Fitting an antibody Fv to human cell adhesion molecule 3

The surface covered by the binder lay on the Ig-like V-type domain of human cell adhesion molecule 3. It consisted mostly of loops, together with a phenylalanine on a strand. One loop stretch was acidic and polar, another was rich in basic residues, and a third was largely hydrophobic.

The target sequence was: NLSQDDSQPWTSDETVVAGGTVVLKCQVKDHEDSSLQWSNPAQQTLYFGEKRALRDNRIQLVTSTPHELSISISNVALADEGEYTCSIFTMPVRTAKSLVTV

The starting Fv was: VH: QITLKESGPTLVKPTQTLTLTCTVSGFSVADHYVNWIRQPPGKALEWLGVILKFDIKFYNAAFMSRLTITKDNSKNQVVLTMNNMDPVDTATYYCARPLSKKNFSYFDYWGQGTLVTVSS VL: DIQMTQSPSSLSASVGDRVTITCKASQDIDKELAWYQQKPGKAPKLLIYDATTRHTGVPDRFSGSGYGTDFTFTISSLQPEDIATYFCQQEGLVSATFGQGTKLEIK

The predicted pose of the binder on its target:
């Protein structure tokens, strides 16, 4: 490996109490003029950059910059538990996963 | 001058695969979002899918199992492939582009449309 | 998915009349709605986007209003060339939903 992959996004696992709010924060150093995306365990897109995809009022945008996509999910239930994916649409696509435990 | 034009077969038999090509002029398919939309006779428009920068694709969930959208930047073309055609898929098929890169589906630029009939 | 319920399904009016068409979204879509005009055998023409913004070259008699779930399209003084079907459309990346249309005829 000749270089550090500054285009690899990163996030962290989250633990949240049922009924609470979780924040999913995804960051990248070198966005390569690409957009970040959050998707849920069912692989549905929640946000693509600042654009809402899945219309669920519990899911709100917290931060959208070229280097960060952060969303919140309020009133979390057991059904929301699982592996959320942050993607950056570089060539190839790079992902980071956040395991949300309720 | 921005133009889009759909081309391909106008008659397809049930179970066959439809392939339509959208040829674009006045902008690059590498830089803009090209959508496919269809309209069955006398019915509402149905959005089928979009291809974005870097071959990112989003499809209407109702069609995603049999729908593929690809593009060829060198020919400035976007291709729709739809498997297992059925008579209910008879419609006028359009390719379209949003008015700007800031939105995905306010379609300002449309092709003339091509009627595809699915019958024996 | 979001359903767009448009009414009326058809409408007959006289030249000079004020015409109003409504569109109701099954969910709050803020202002993310467009209105189109479609004449027989032709592709739709974008008239209004973001609920209220008139597209370039669209005459002043066409206007839109609304926010959330209830949207209204108005032709302030109907002209003979306005005979067409009018559609609303919810803007979206993964789900762009169209209303069924309102067929507008001149009495």
């Amino acid at each position: 490996n000749l270089s550090q992959d500054d285009s690899q996004p990163w996030t962290s696992d989250e633990t949240v109490v049922a009924g609470g709010t979780v924040v999913l924060k995804c960051q990248v150093k070198d966005h390569e003029d690409s957009s970040l995306q959050w998707s849920n365990p069912a692989q549905q897109t929640l946000y693509f950059g600042e654009k809402r995809a899945l219309r669920d009022n519990r899911i709100q945008l917290v931060t959208s910059t070229p280097h960060e996509l952060s969303i919140s999910i309020s009133n979390v239930a057991l059904a929301d538990e699982g592996e959320y994916t942050c993607s950056i649409f570089t060539m190839p696509v790079r992902t980071a996963k956040s395991l949300v435990t309720v | 001058q921005i133009t889009l034009k759909e081309s391909g077969p106008t008659l397809v038999k049930p179970t066959q695969t439809l392939t339509l090509t959208c040829t674009v002029s006045g902008f690059s398919v590498a830089d803009h979002y090209v959508n496919w939309i269809r309209q069955p006779p006398g019915k509402a428009l149905e959005w089928l899918g979009v291809i974005l920068k870097f071959d990112i694709k989003f499809y209407n969930a109702a069609f995603m199992s049999r729908l593929t959208i690809t593009k060829d930047n060198s020919k400035n073309q976007v291709v729709l492939t739809m498997n297992n055609m059925d008579p209910v898929d008879t419609a006028t098929y359009y390719c379209a582009r949003p008015l700007s890169k800031k939105n995905f589906s306010y379609f300002d630029y449309w092709g003339q449309g091509t009627l595809v009939t699915v019958s024996s | 998915d979001i359903q767009m319920t448009q009414s009326p399904s058809s409408l007959s009016a006289s030249v000079g009349d004020r015409v109003t068409i409504t569109c109701k979204a099954s969910q709050d879509i803020d202002k993310e709605l467009a209105w189109y005009q479609q004449k027989p055998g032709k592709a739709p023409k974008l008239l209004i986007y973001d609920a209220t913004t008139r597209h370039t070259g669209v005459p002043d008699r066409f206007s839109g209003s609304g926010y959330g779930t209830d949207f209204t399209f108005t032709i302030s003084s109907l002209q003979p060339e306005d005979i067409a079907t009018y559609f609303c459309q919810q803007e979206g990346l993964v789900s762009a939903t169209f209303g069924q249309g309102t067929k507008l005829e001149i009495k």

All structures and effects on binding described here were inferred by computation, and none was observed in an experiment. Binder residues are labelled VH or VL and numbered sequentially along each chain. Each mutant was compared with the parent sequence, meaning the best design up to that point.

The first mutant, VH K102N in CDR-H3, ranked about level with the parent sequence. It exchanged a long, positive side chain for a short, neutral amide. Neither version could be placed reliably on the target, so there were no contacts to compare, and the lysine stayed.

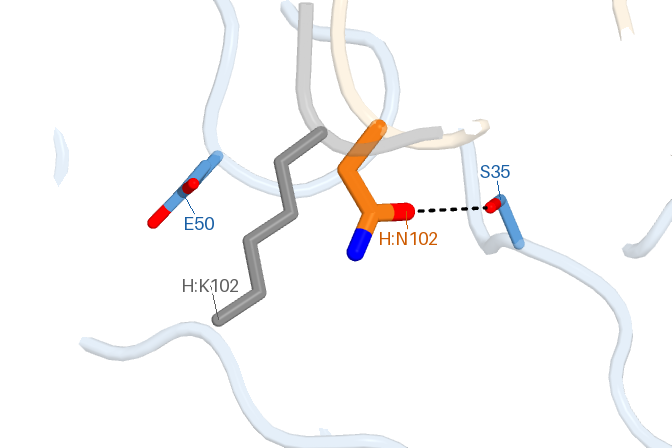
VH K102N is shown near target S35 and E50, with the old binder laid onto the new pose, the old side chain gray, the new one orange and target residues blue. Dashes in these pictures mark polar contacts in a single prediction; the text counts only contacts that most of the models share.

VL E91Q, in CDR-L3, was predicted to weaken binding. Glutamine keeps the approximate shape of glutamate but lacks its charge, which suggested that the charge was useful. The binder's position remained uncertain, so no partner could be identified.

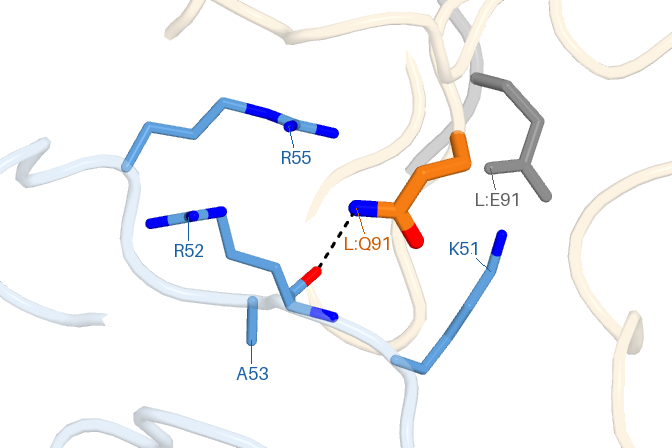
VL E91Q is shown with target K51, R52, A53 and R55.

At the same position, VL E91K ranked worse than the parent sequence. The complex was again poorly defined, but removing and reversing the charge had now both carried a cost, consistent with a preference for an acid. VL E91 was retained.

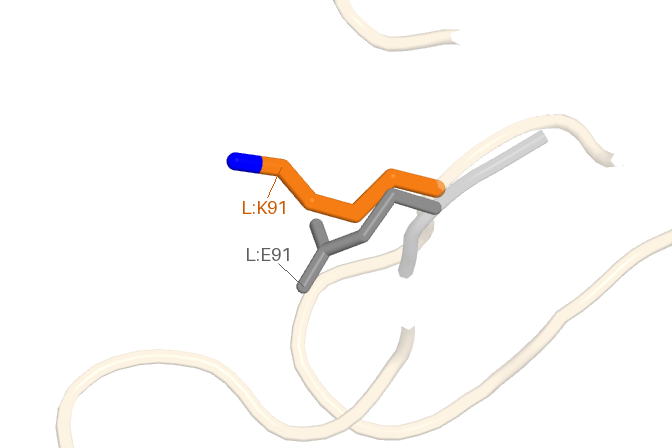
VL E91K is shown with the old binder laid onto the new pose and no target residue close enough to draw.

The CDR-H3 substitution VH F104E gave a poorer predicted binder and was dropped. Trading an aromatic ring for a carboxylate may have removed useful hydrophobic surface, although there was no dependable structure to confirm this.

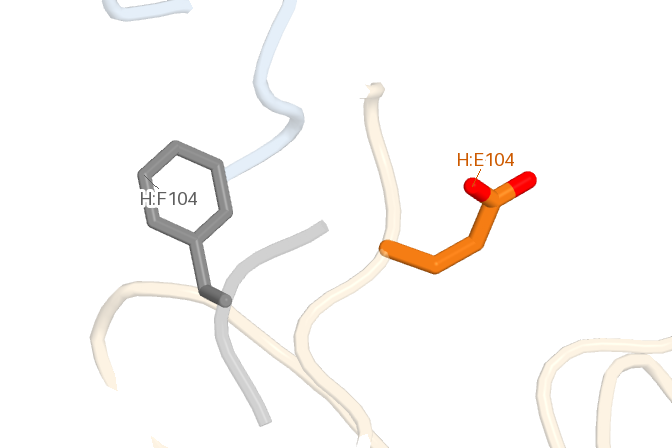
VH F104E is shown with the old binder superimposed on the new pose and no target residue within drawing range.

With VL L93I in CDR-L3, predicted binding was essentially unchanged. These side chains have the same size and differ in branching. The exchange left the binding orientation unresolved, and the starting design remained the parent sequence.

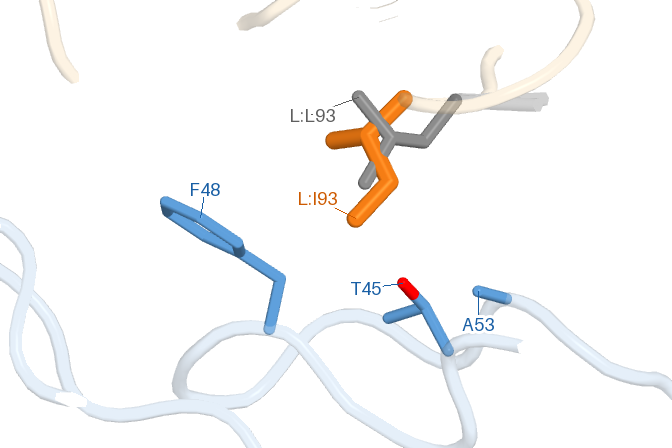
VL L93I is shown with target T45, F48 and A53.

The next mutant combined VH I56Y in CDR-H2 with VL V94I in CDR-L3 and was predicted to improve binding. The Fv now took up a well-defined position, with VH Y56 against target F89 and VL I94 against target A53. Tyrosine offers a broad ring to an aromatic neighbour, while isoleucine reaches a little farther than valine toward a small nonpolar one. Either or both could have been responsible, and both entered the parent sequence.

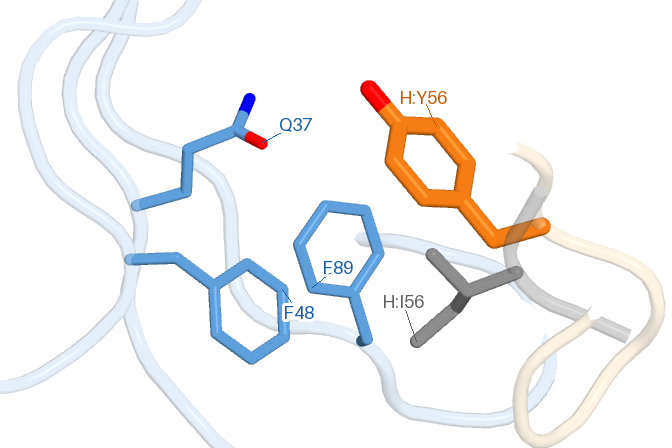
VH I56Y is shown with target Q37, F48 and F89.

VL D30E, in CDR-L1, made no appreciable difference to the ranking. The aspartate had no consistent partner, and the longer glutamate only grazed target R52. Elsewhere, VH F58 gained contact with target F89, but the substitution was not kept.

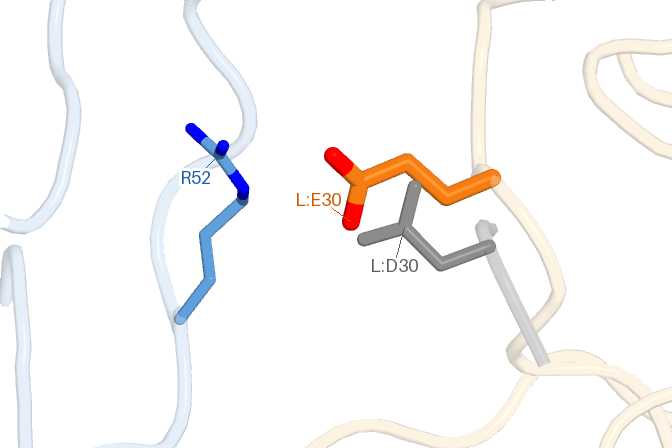
VL D30E is shown with target R52.

The CDR-L3 mutant VL G92D was inferior by the score and was set aside. The glycine had made no lasting contact, and the aspartate merely brushed target R52 and A53 without forming a salt bridge. VH F58 shifted from target F48 to F89, and VH F104 lost its packing against target F48 and K51. In return, VH Y33 met target F48 and VH K53 hydrogen-bonded to the backbone of target E32. In this setting, the new acid seemed to disturb aromatic packing without gaining a proper partner.

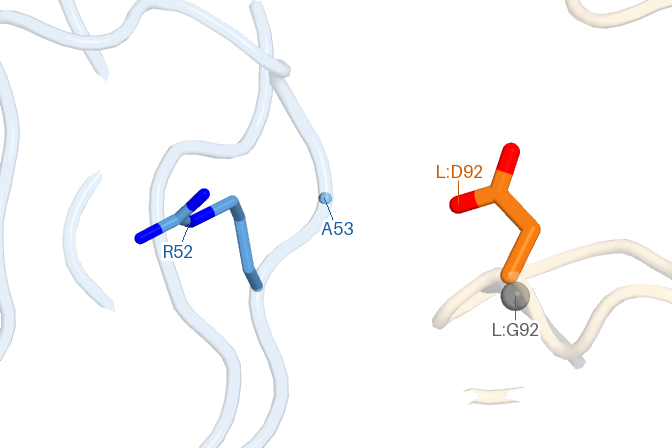
VL G92D is shown with target R52 and A53.

Together, VH F58T in CDR-H2 and VL Q27Y in CDR-L1 were predicted to impair binding severely. In the parent sequence, VH F58 had rested on target F48 and VL Q27 on target R55, whereas the mutant could no longer be positioned with confidence. A small, polar threonine would be a poor replacement for a ring facing another ring, but the bulky tyrosine could also have contributed. Neither was carried forward.

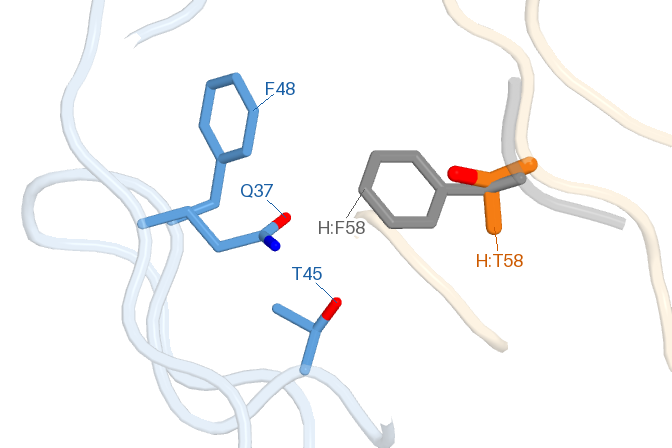
VH F58T is shown with target Q37, T45 and F48.

VH S105L, in CDR-H3, ranked far better and became part of the parent sequence. Neither serine nor leucine touched the target consistently, so direct contact did not explain the gain. Elsewhere, VL L93 moved from target F48 to R52 and L54, and VH K53 gained a hydrogen bond to the backbone of target E32. Target R55 lost its packing with VL I2 and its salt bridge with VL E32. The larger, hydrophobic leucine may have changed how the binder's own loops sat against one another, adjusting the surface they presented.

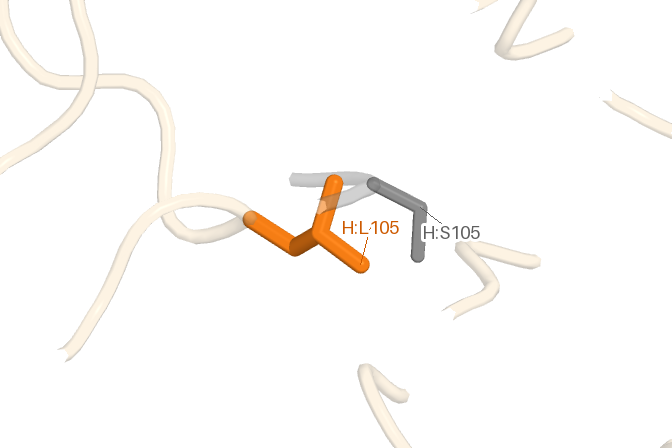
VH S105L is shown with no target residue near enough to draw.

Tried on this new parent sequence, VL D30E again ranked about the same. Where aspartate had lacked a stable contact, glutamate now formed a salt bridge with target R52, and VH Y33 gained a hydrogen bond to target S35. However, VH Y56 lost its hydrogen bond to the backbone of target V93, and VL I94 came away from target F48. The gains and losses may have cancelled, and VL D30 stayed.

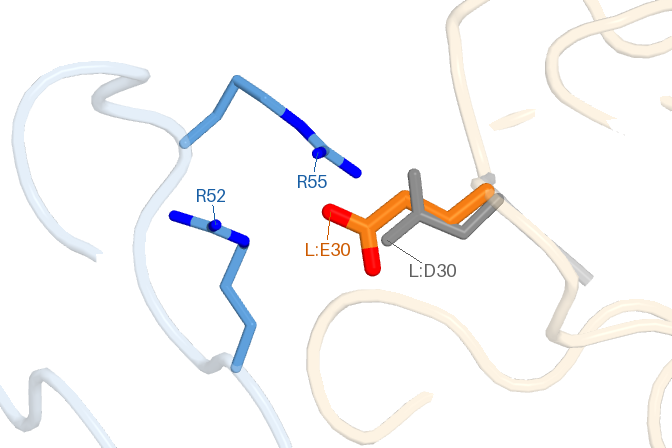
VL D30E is shown with target R52 and R55.

In CDR-H2, VH F58L was predicted to weaken binding. Phenylalanine had packed against target F48, but leucine found no regular contact, and VH L52 lost its hold on the same target residue. Hydrophobicity alone therefore appeared insufficient, with the ring's reach and flat face probably mattering too. That reading also fitted the earlier mutant containing threonine here, and VH F58 was kept.

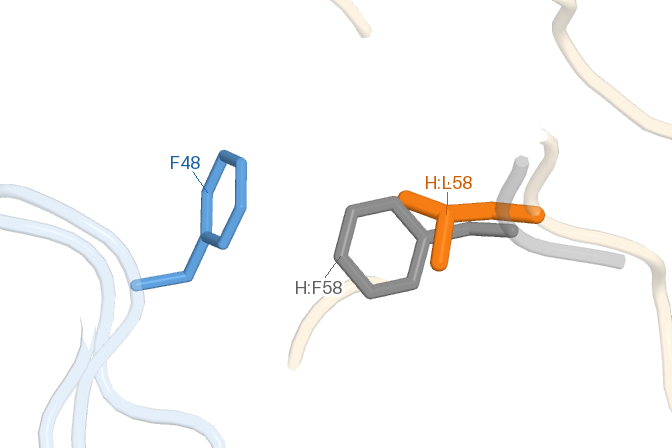
VH F58L is shown with target F48.

VL I94Q, in CDR-L3, produced a poorer predicted binder. Isoleucine had lain against target F48 and A53, while the polar glutamine engaged neither reliably. The surrounding contact changes that had accompanied VH S105L were also reversed, including the move of VL L93 onto target R52 and L54. A nonpolar side chain at VL position 94 seemed to help seat the loop, and the isoleucine remained.

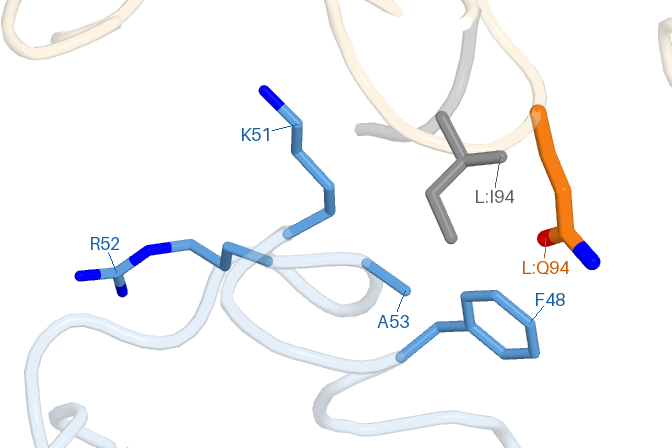
VL I94Q is shown with target F48, K51, R52 and A53.

A mutant pairing VH Y56W in CDR-H2 with VL L93W in CDR-L3 ranked far worse. VH W56 still packed against target F89 and also reached V93, but it exchanged the tyrosine's hydrogen bonds to the target backbone at T90 and V93 for bonding at F89. VL W93 preserved the leucine's contacts except that with target L54. VL D1 gained a salt bridge and a backbone hydrogen bond to target R55, while hydrogen bonds from VH K53 to target E32 and from VH N103 to target K51 disappeared. The larger rings may have distorted the fit, though their effects could not be separated. Both were discarded.

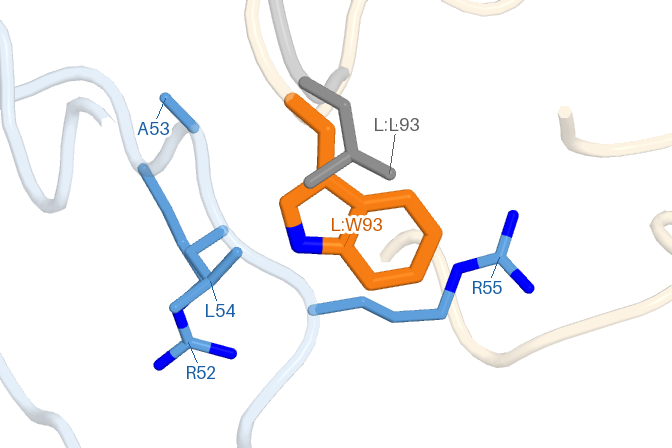
VL L93W is shown with target R52, A53, L54 and R55.

VL G92D was then tried again and was predicted to strengthen binding. In place of a glycine with no regular partner, VL D92 formed a salt bridge with target R52. VL D30 also paired with that arginine, and VL E32 paired with target K51, although VL L93 stopped packing against target R52. This mutant differed from the earlier VL G92D mutant only by VH S105L, so the value of the acid depended on a residue in the other chain. The leucine had plausibly positioned the VL loops so that their acids could reach the basic patch. VL D92 joined the parent sequence.

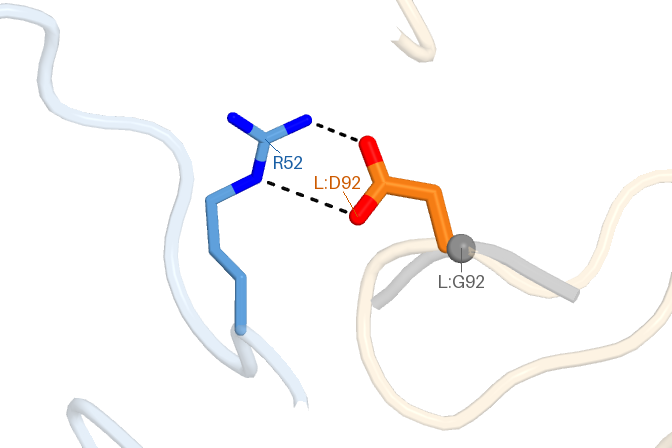
VL G92D is shown with target R52.

VL I94Y, in CDR-L3, was far inferior by the score and was rejected. The isoleucine's packing against target A53 gave way to a hydrogen bond from tyrosine to target T45. VH Y33, Y56 and K102 gained contacts with target S35, T90 and K51, respectively, but the salt bridges made by VL D30, E32 and D92 were all lost. Accommodating the large ring probably pulled those acids away from their partners.

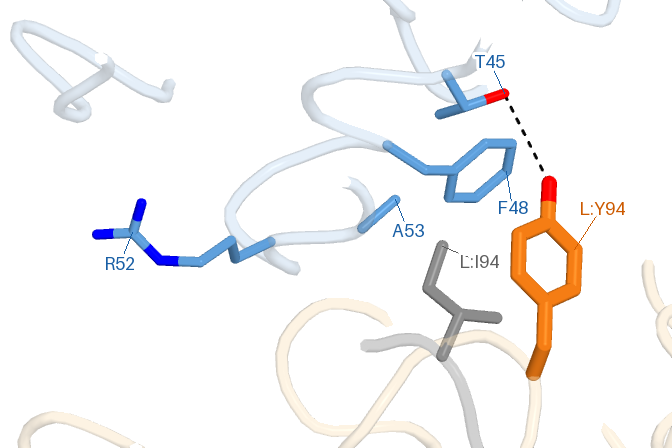
VL I94Y is shown with target T45, F48, R52 and A53.

The best design overall carried VH I56Y, VH S105L, VL G92D and VL V94I. It ranked far better than the starting Fv and had a confidently predicted interface.

Its sequence was: VH: QITLKESGPTLVKPTQTLTLTCTVSGFSVADHYVNWIRQPPGKALEWLGVILKFDYKFYNAAFMSRLTITKDNSKNQVVLTMNNMDPVDTATYYCARPLSKKNFLYFDYWGQGTLVTVSS VL: DIQMTQSPSSLSASVGDRVTITCKASQDIDKELAWYQQKPGKAPKLLIYDATTRHTGVPDRFSGSGYGTDFTFTISSLQPEDIATYFCQQEDLISATFGQGTKLEIK

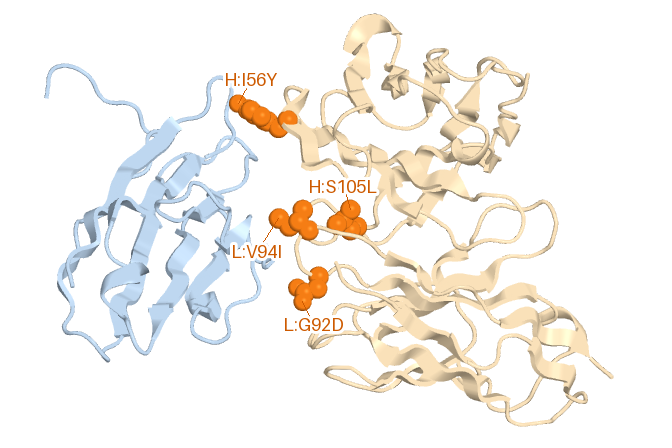
The whole final complex is shown with the target pale blue, the binder pale orange and side chains that differ from the start as orange spheres.

Against this target, the predictions favored acidic VL loops facing the basic stretch. In the final model, VL E32 and E91 paired with target K51, VL D30 and D92 with target R52, and VL D28 with target R55. CDR-H3 added a hydrogen bond from VH N103 to target K51 and a salt bridge from VH K101 to target D33.

They also favored aromatic and other nonpolar side chains over the hydrophobic surface. VH L52, F58 and F104 gathered around target F48, VH F54 covered target T90 and M91, and VH Y56 combined packing against target F89 with a hydrogen bond to the backbone of target T90. Medium-sized aliphatic residues suited VL positions 93 and 94, beside target L54 and A53, while leucine at VH position 105 appeared to help indirectly. The predictions argued against removing the acid at VL 91, losing the rings at VH 58 or 104, placing a polar or bulky residue at VL 94, and introducing tryptophans at VH 56 and VL 93 together.